# Minibinder variants against a Brucella leucyltransferase

The target is aspartate/glutamate leucyltransferase from Brucella melitensis biotype 2, or possibly one domain of it.

Target sequence: MTHQPQQSPQFFLTAPSPCPYLEGQQERKVYTHLVGDKANEINDLLTQGGFRRSQNIAYRPACEVCRACISVRILAGEFEMTRNMRRVWSQNRDLIGRVHKAQPSTEQYALFRDYLDARHRSGGMSDMTVLDYAMMIEDTHVNTQIIEYRRRGPDSFMSAKGDGELIAVALTDVMADGLSMVYSFFSPHMQERSLGTYMILDHIERARAAGLPHVYLGYWVEGSRKMQYKIRFTPQEHLGPRGWQRFEG

Starting 70-residue binder: QISQFAVDSIAEFVIEIALIFGFKITFEQLSKLLKEELKRSGGEFTTDQVLQELLQLLNEIFNDDRYKIQ

Here is the predicted structure of the unmutated complex.
Amino acid sequence: MTHQPQQSPQFFLTAPSPCPYLEGQQERKVYTHLVGDKANEINDLLTQGGFRRSQNIAYRPACEVCRACISVRILAGEFEMTRNMRRVWSQNRDLIGRVHKAQPSTEQYALFRDYLDARHRSGGMSDMTVLDYAMMIEDTHVNTQIIEYRRRGPDSFMSAKGDGELIAVALTDVMADGLSMVYSFFSPHMQERSLGTYMILDHIERARAAGLPHVYLGYWVEGSRKMQYKIRFTPQEHLGPRGWQRFEG
Amino acid sequence: QISQFAVDSIAEFVIEIALIFGFKITFEQLSKLLKEELKRSGGEFTTDQVLQELLQLLNEIFNDDRYKIQ
């Protein structure tokens, strides 16, 4: 079989629109499509270059003067849990996370709707239908997976299989150098479990076990209260003008 | 009027993206390519049009061995 010609990605620029994170600012994004046989390799390169994936698109902020959106990756091999993180880890020992193909289910969508409705968020995902959810999960050309977190089942047929109630879901890209947490959602009725924190801790352990150095968390926006949780997982690196630089919390 | 801050920002972005894919281009080289492209198109350009042309130059860079890092 002869080599096909190298396919180079094409990049596009969005029109300016109000920034969702910082009042009074305009945002733009540069994006490219992640389709075809090279999509996974391109996603590896672009993720290291500060892009984030959404469905079959990779995008990165290209705001004129604002530099507040900062790509974050955790150094999985050097990570140590704080006391609070160890408490969260222990509180969730009854959950079993199983890797599945990136395929949607009605059970996942029901949890997703509960999650969105509890947050009462404006913009973006609050209007997502079951079809929109299915596309988010399965319309991808990269190496991606679903992790389903389930509580252990009832006593009479209980096993280590994790076949109980679905509590949390992560959509995760498997990268050449790590795991990229594309999206996650969880039951809003178990706030004491800190499931968001738990899933990040689980991904760090999975990356470590696989010998992968990084867990990518997308963007942290300085000045955004919603995103302050991302800088608590140290050591981590932030992407700056001279490349990835260590950040000590 | 064309925003030079926006043009410089996207030009730096183009240089960064090229480097990620194994291509090196200087700001001078990129400026020359942009001038040639705008000249070919003729007419007056908005800032948005210039920015879009800059991004399209990545396709030319990716297909030109002069910029490929060995």

The target's site combines a hydrophobic surface (P9, F11, F12, L13, V30, I42, L45, L46, F51) with charged R28, R60, E64 and R67. The binder meets it with helices 1 and 3. All structures and outcomes here are predictions, with no measured affinities behind them.

## L to I at position 55

Problem: How does this replacement in helix 3 compare with the start?

Solution: The calculation favors it, making it the running best. Leucine touches target F12, L13 and V30; isoleucine trades V30 for F11. Branching nearer the backbone may fit the side chain better against that aromatic ring.

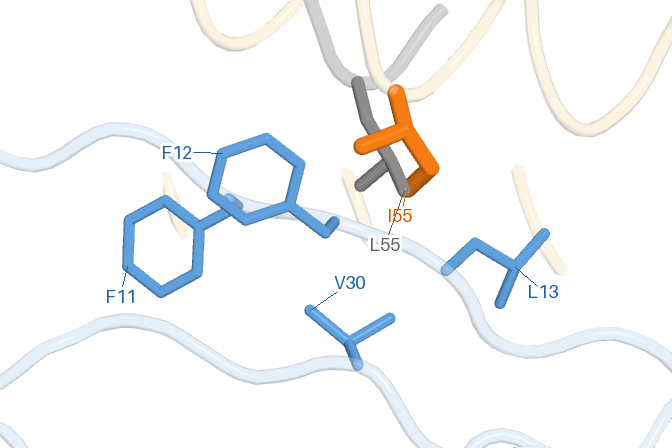
L to I at position 55, with the old side chain gray, the new orange, and target F11, F12, L13 and V30 blue. In every panel, a dashed line is a polar contact in that particular model; the text follows the consensus of the predictions, so the two can differ.

## F to E at position 5

Problem: What follows when an acid replaces this ring in helix 1?

Solution: The candidate is favored and becomes the running best. Both side chains rest against target V65, so the contacts do not explain the gain.

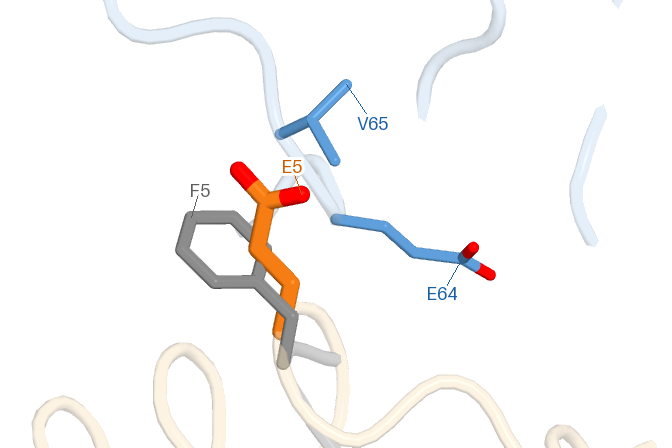
F to E at position 5, with target E64 and V65.

## G to Y at position 22

Problem: How does a large side chain fare in this binder loop?

Solution: It is strongly disfavored, and glycine stays. Glycine has no steady target contact, whereas tyrosine touches target H3 and Q4 and hydrogen-bonds to the H3 backbone. Elsewhere, binder Q52 loses its hydrogen bond to the target L13 backbone. The loop may need a shape that glycine adopts more easily.

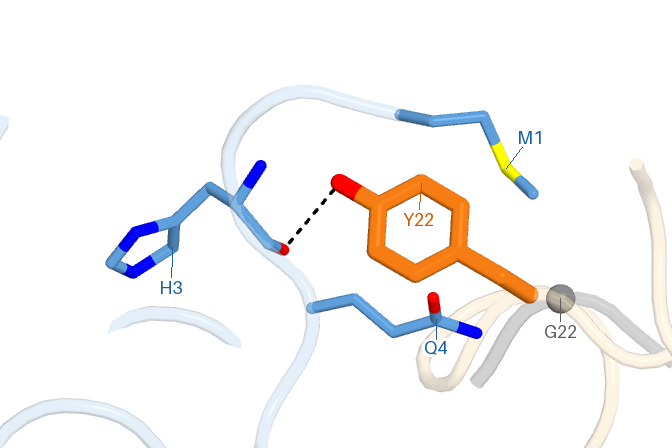
G to Y at position 22, with target M1, H3 and Q4.

## L to F at position 51

Problem: What does an aromatic ring do here in helix 3?

Solution: The calculation disfavors it, so leucine remains. Both residues lie against target R28 and E64, but binder Q52 again loses its bond to target L13. The bulkier ring may disturb its neighbors.

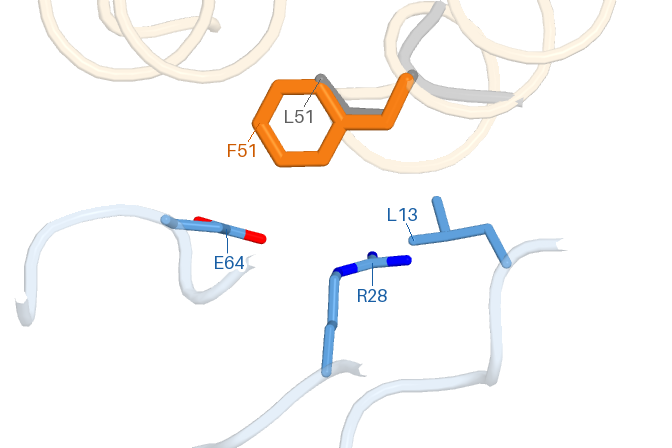
L to F at position 51, with target L13, R28 and E64.

## F to Y at position 21

Problem: What is the effect of adding a hydroxyl to this helix 1 ring?

Solution: The candidate is strongly disfavored and set aside. Phenylalanine nestles among target P9, F11, I42, L45 and L46. With tyrosine, the binder cannot be placed reliably. A polar hydroxyl plausibly fits poorly in such hydrophobic surroundings.

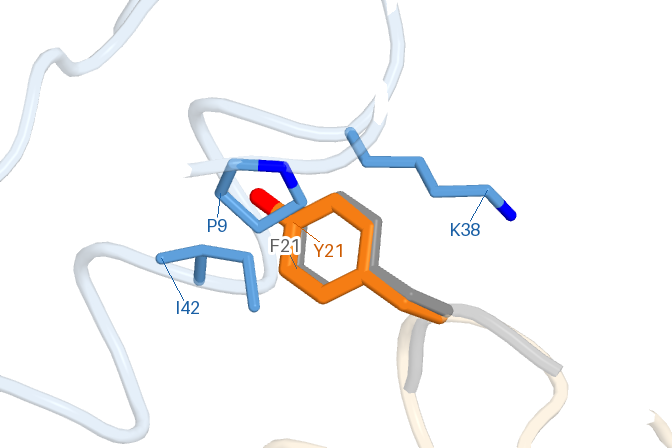
F to Y at position 21, with the old binder laid onto the new pose near target P9, K38 and I42.

## I to Y at position 55

Problem: How does tyrosine compare with isoleucine in helix 3?

Solution: The calculation strongly disfavors it, and isoleucine stays. Tyrosine keeps target L13 and reaches V30 but gives up F11 and F12. Its rigid ring may be unable to settle where isoleucine does.

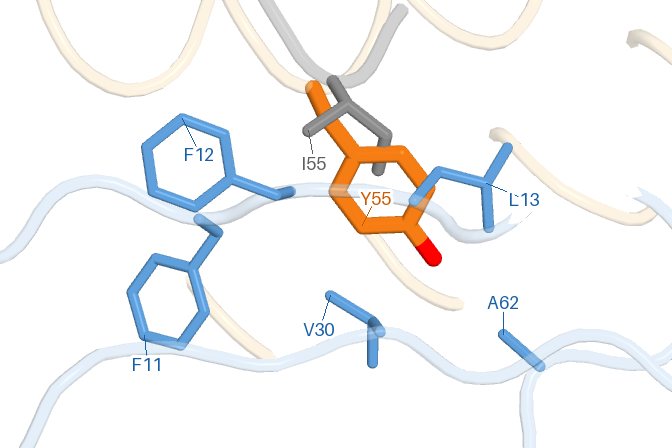
I to Y at position 55, with target F11, F12, L13, V30 and A62.

## I to M at position 55

Problem: How does methionine fare at the same position?

Solution: The two are about level, so the running best keeps isoleucine. Methionine retains target F11, F12 and L13 and adds V30. Isoleucine and methionine both reach F11, while leucine and tyrosine do not, suggesting that this contact matters more than V30.

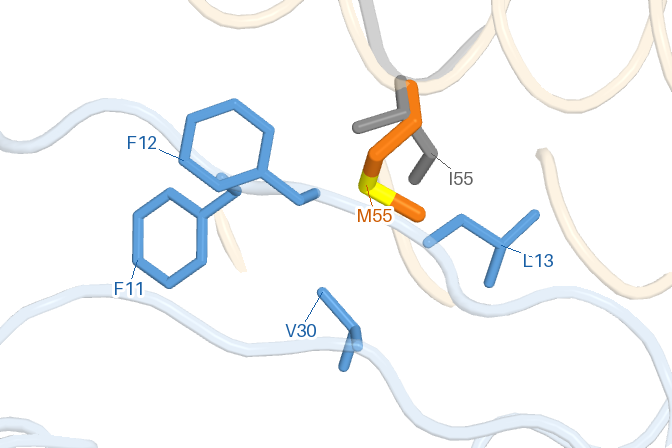
I to M at position 55, with target F11, F12, L13 and V30.

## A to E at position 6

Problem: What happens when this small helix 1 residue becomes acidic?

Solution: The replacement is disfavored and dropped. Alanine simply rests against target E64. Glutamate adds a salt bridge to target R28 and a hydrogen bond from its own backbone to E64, but both it and binder E5 now sit close to E64's negative charge. Repulsion probably outweighs the new bonds.

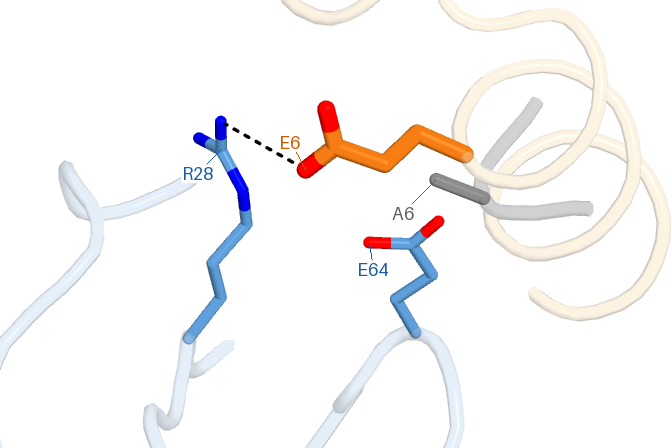
A to E at position 6, with target R28 and E64.

## F to S at position 62

Problem: How does a small polar residue compare with this helix 3 ring?

Solution: It is disfavored by the calculation, leaving the running best unchanged. Phenylalanine touches target S8 and F11. Serine hydrogen-bonds to S8 through its own backbone but loses F11, and that missing hydrophobic contact is the likely cost.

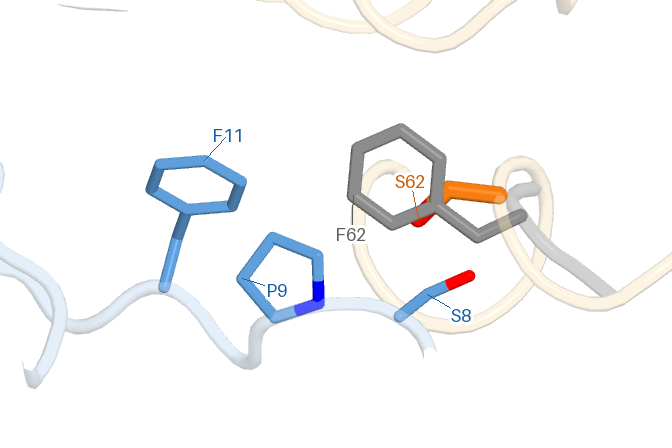
F to S at position 62, with target S8, P9 and F11.

## E to V at position 16

Problem: What comes of making this helix 1 residue nonpolar?

Solution: The calculation disfavors the candidate, so glutamate stays. Glutamate forms a salt bridge with target R60, whereas valine only grazes R60 and P241. Losing the charge pair probably accounts for the decline.

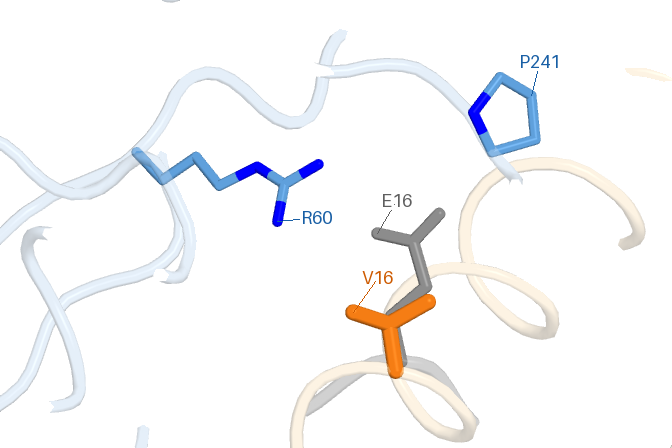
E to V at position 16, with target R60 and P241.

## F to W at position 21

Problem: How does a larger aromatic side chain fare here in helix 1?

Solution: Tryptophan is strongly disfavored, and phenylalanine remains. The fit against target P9, F11, I42, L45 and L46 gives way to an uncertain placement of the binder. Together with the tyrosine result, this suggests a pocket with little tolerance for extra bulk or polarity.

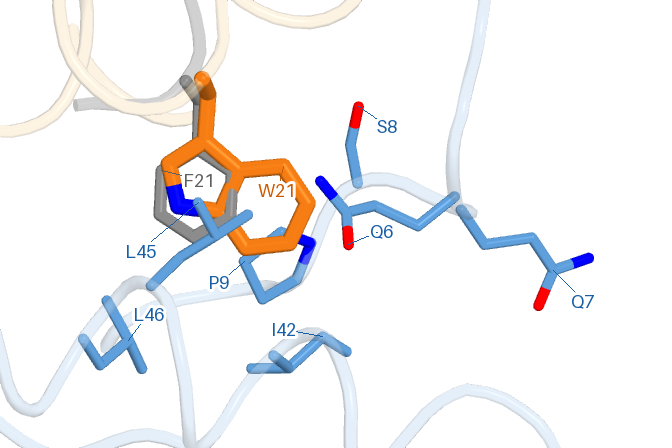
F to W at position 21, with target residues including P9, I42, L45 and L46.

## A to S at position 6

Problem: What does adding a hydroxyl do at this helix 1 position?

Solution: The calculation has no clear preference, and alanine is kept. Serine preserves the contact with target E64 and adds a hydrogen bond to it. That bond may only repay the cost of taking polar groups out of water.

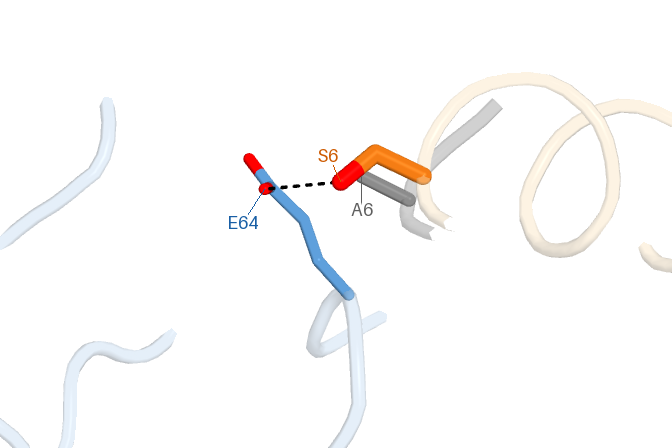
A to S at position 6, with target E64.

## N to K at position 59

Problem: How does a positive charge compare with this helix 3 amide?

Solution: The result is roughly a tie, so asparagine stays. It touches target Q10 and hydrogen-bonds to the F11 backbone, while lysine merely brushes target H3. Binder Q56 now bonds to that backbone instead, which may compensate.

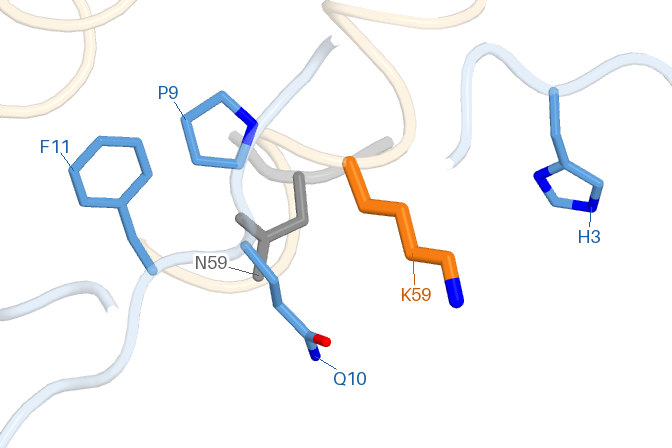
N to K at position 59, with target H3, P9, Q10 and F11.

## F to L at position 62

Problem: What happens when leucine replaces this ring in helix 3?

Solution: The calculation favors this candidate, which becomes the running best. Leucine keeps phenylalanine's contact with target F11 and, like serine, hydrogen-bonds through its backbone to target S8. Of the three residues, only leucine does both, which may explain its advantage.

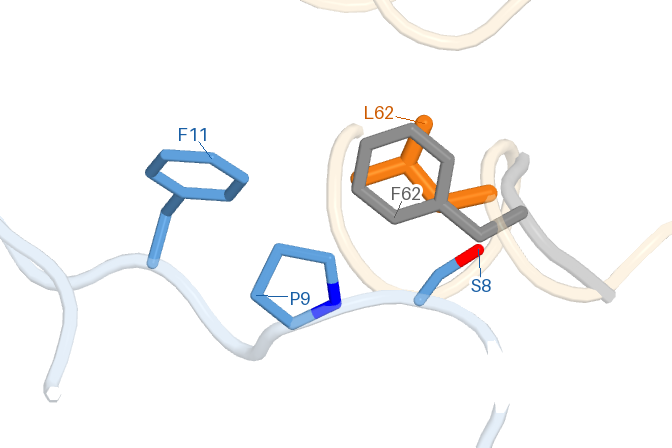
F to L at position 62, with target S8, P9 and F11.

## F to I at position 13

Problem: How does a branched side chain compare with this helix 1 ring?

Solution: Isoleucine is favored and joins the running best. It keeps phenylalanine's contacts with target R60 and A62 but loses V30. Meanwhile, binder I17 reaches target V30 and binder I20 reaches target L46, although binder S9 loses its hydrogen bond to target R67. The smaller residue may let the helix seat better.

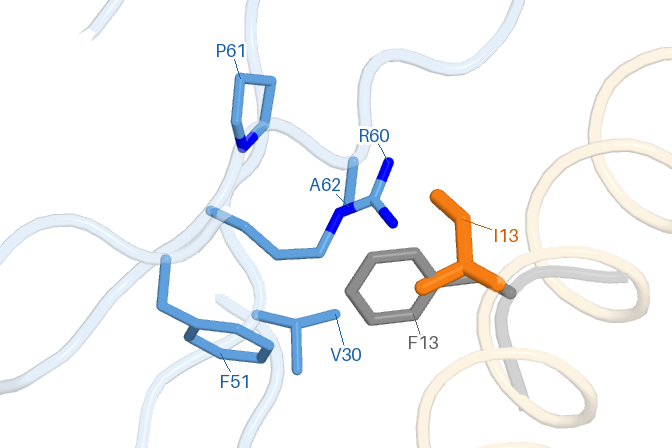
F to I at position 13, with target V30, F51, R60, P61 and A62.

## K to E at position 32

Problem: What does reversing this charge in helix 2 do?

Solution: It is neither favored nor disfavored, and lysine stays. Neither residue makes steady contact with the target, which probably explains the indifference. Binder S9 regains its bond to target R67 without evident benefit.

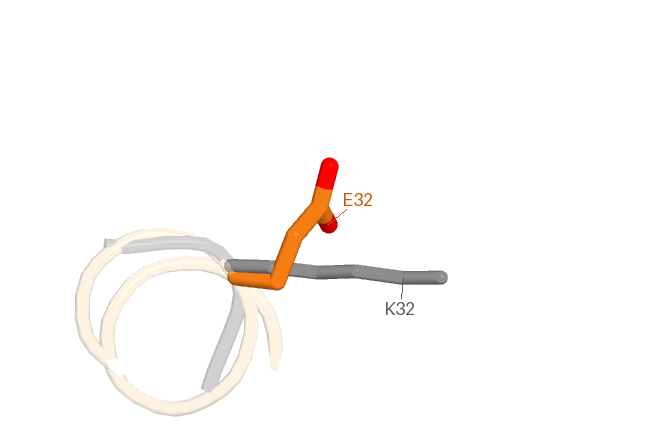
K to E at position 32, with no target residue close enough to draw.

## The overall best design

The best design carries F to E at position 5, F to I at position 13, L to I at position 55 and F to L at position 62. The calculation strongly favors it over the start, and its interface is predicted with confidence.

Final sequence: QISQEAVDSIAEIVIEIALIFGFKITFEQLSKLLKEELKRSGGEFTTDQVLQELIQLLNEILNDDRYKIQ

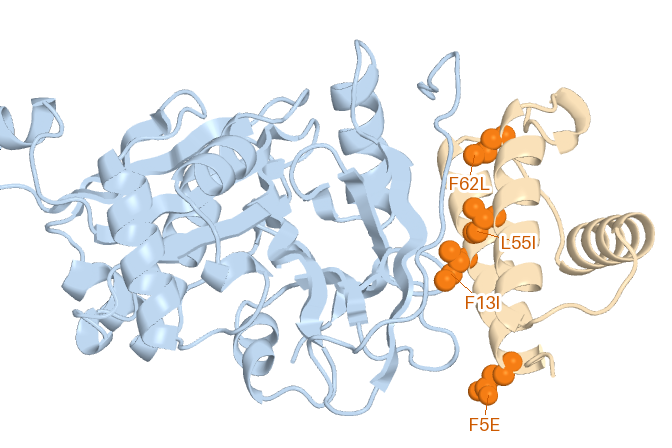
The final complex, with the target pale blue, the binder pale orange and side chains that differ from the start as orange spheres.

## What this target wants from a binder

The predictions favor a well-fitted hydrophobic cluster around target F11, supplied by binder I17, F21, I55, L58 and L62. Among the residues tried, they prefer phenylalanine at 21, isoleucine or methionine at 55, leucine at 62 and, against target R60 and A62, isoleucine at 13.

Around this cluster, they favor glutamate at 16 to pair with target R60, glutamate over phenylalanine at 5, and a small neutral residue at 6. The model also pairs binder E12 with target R67 and binder D48 with target R28, though no candidate tests these salt bridges.

The predictions argue against tyrosine or tryptophan at 21, tyrosine at 22 or 55, phenylalanine at 51, valine at 16, serine at 62, and glutamate at 6 beside target E64. Added bulk or an extra hydrogen bond does not by itself improve predicted binding; shape and charge also have to suit the site.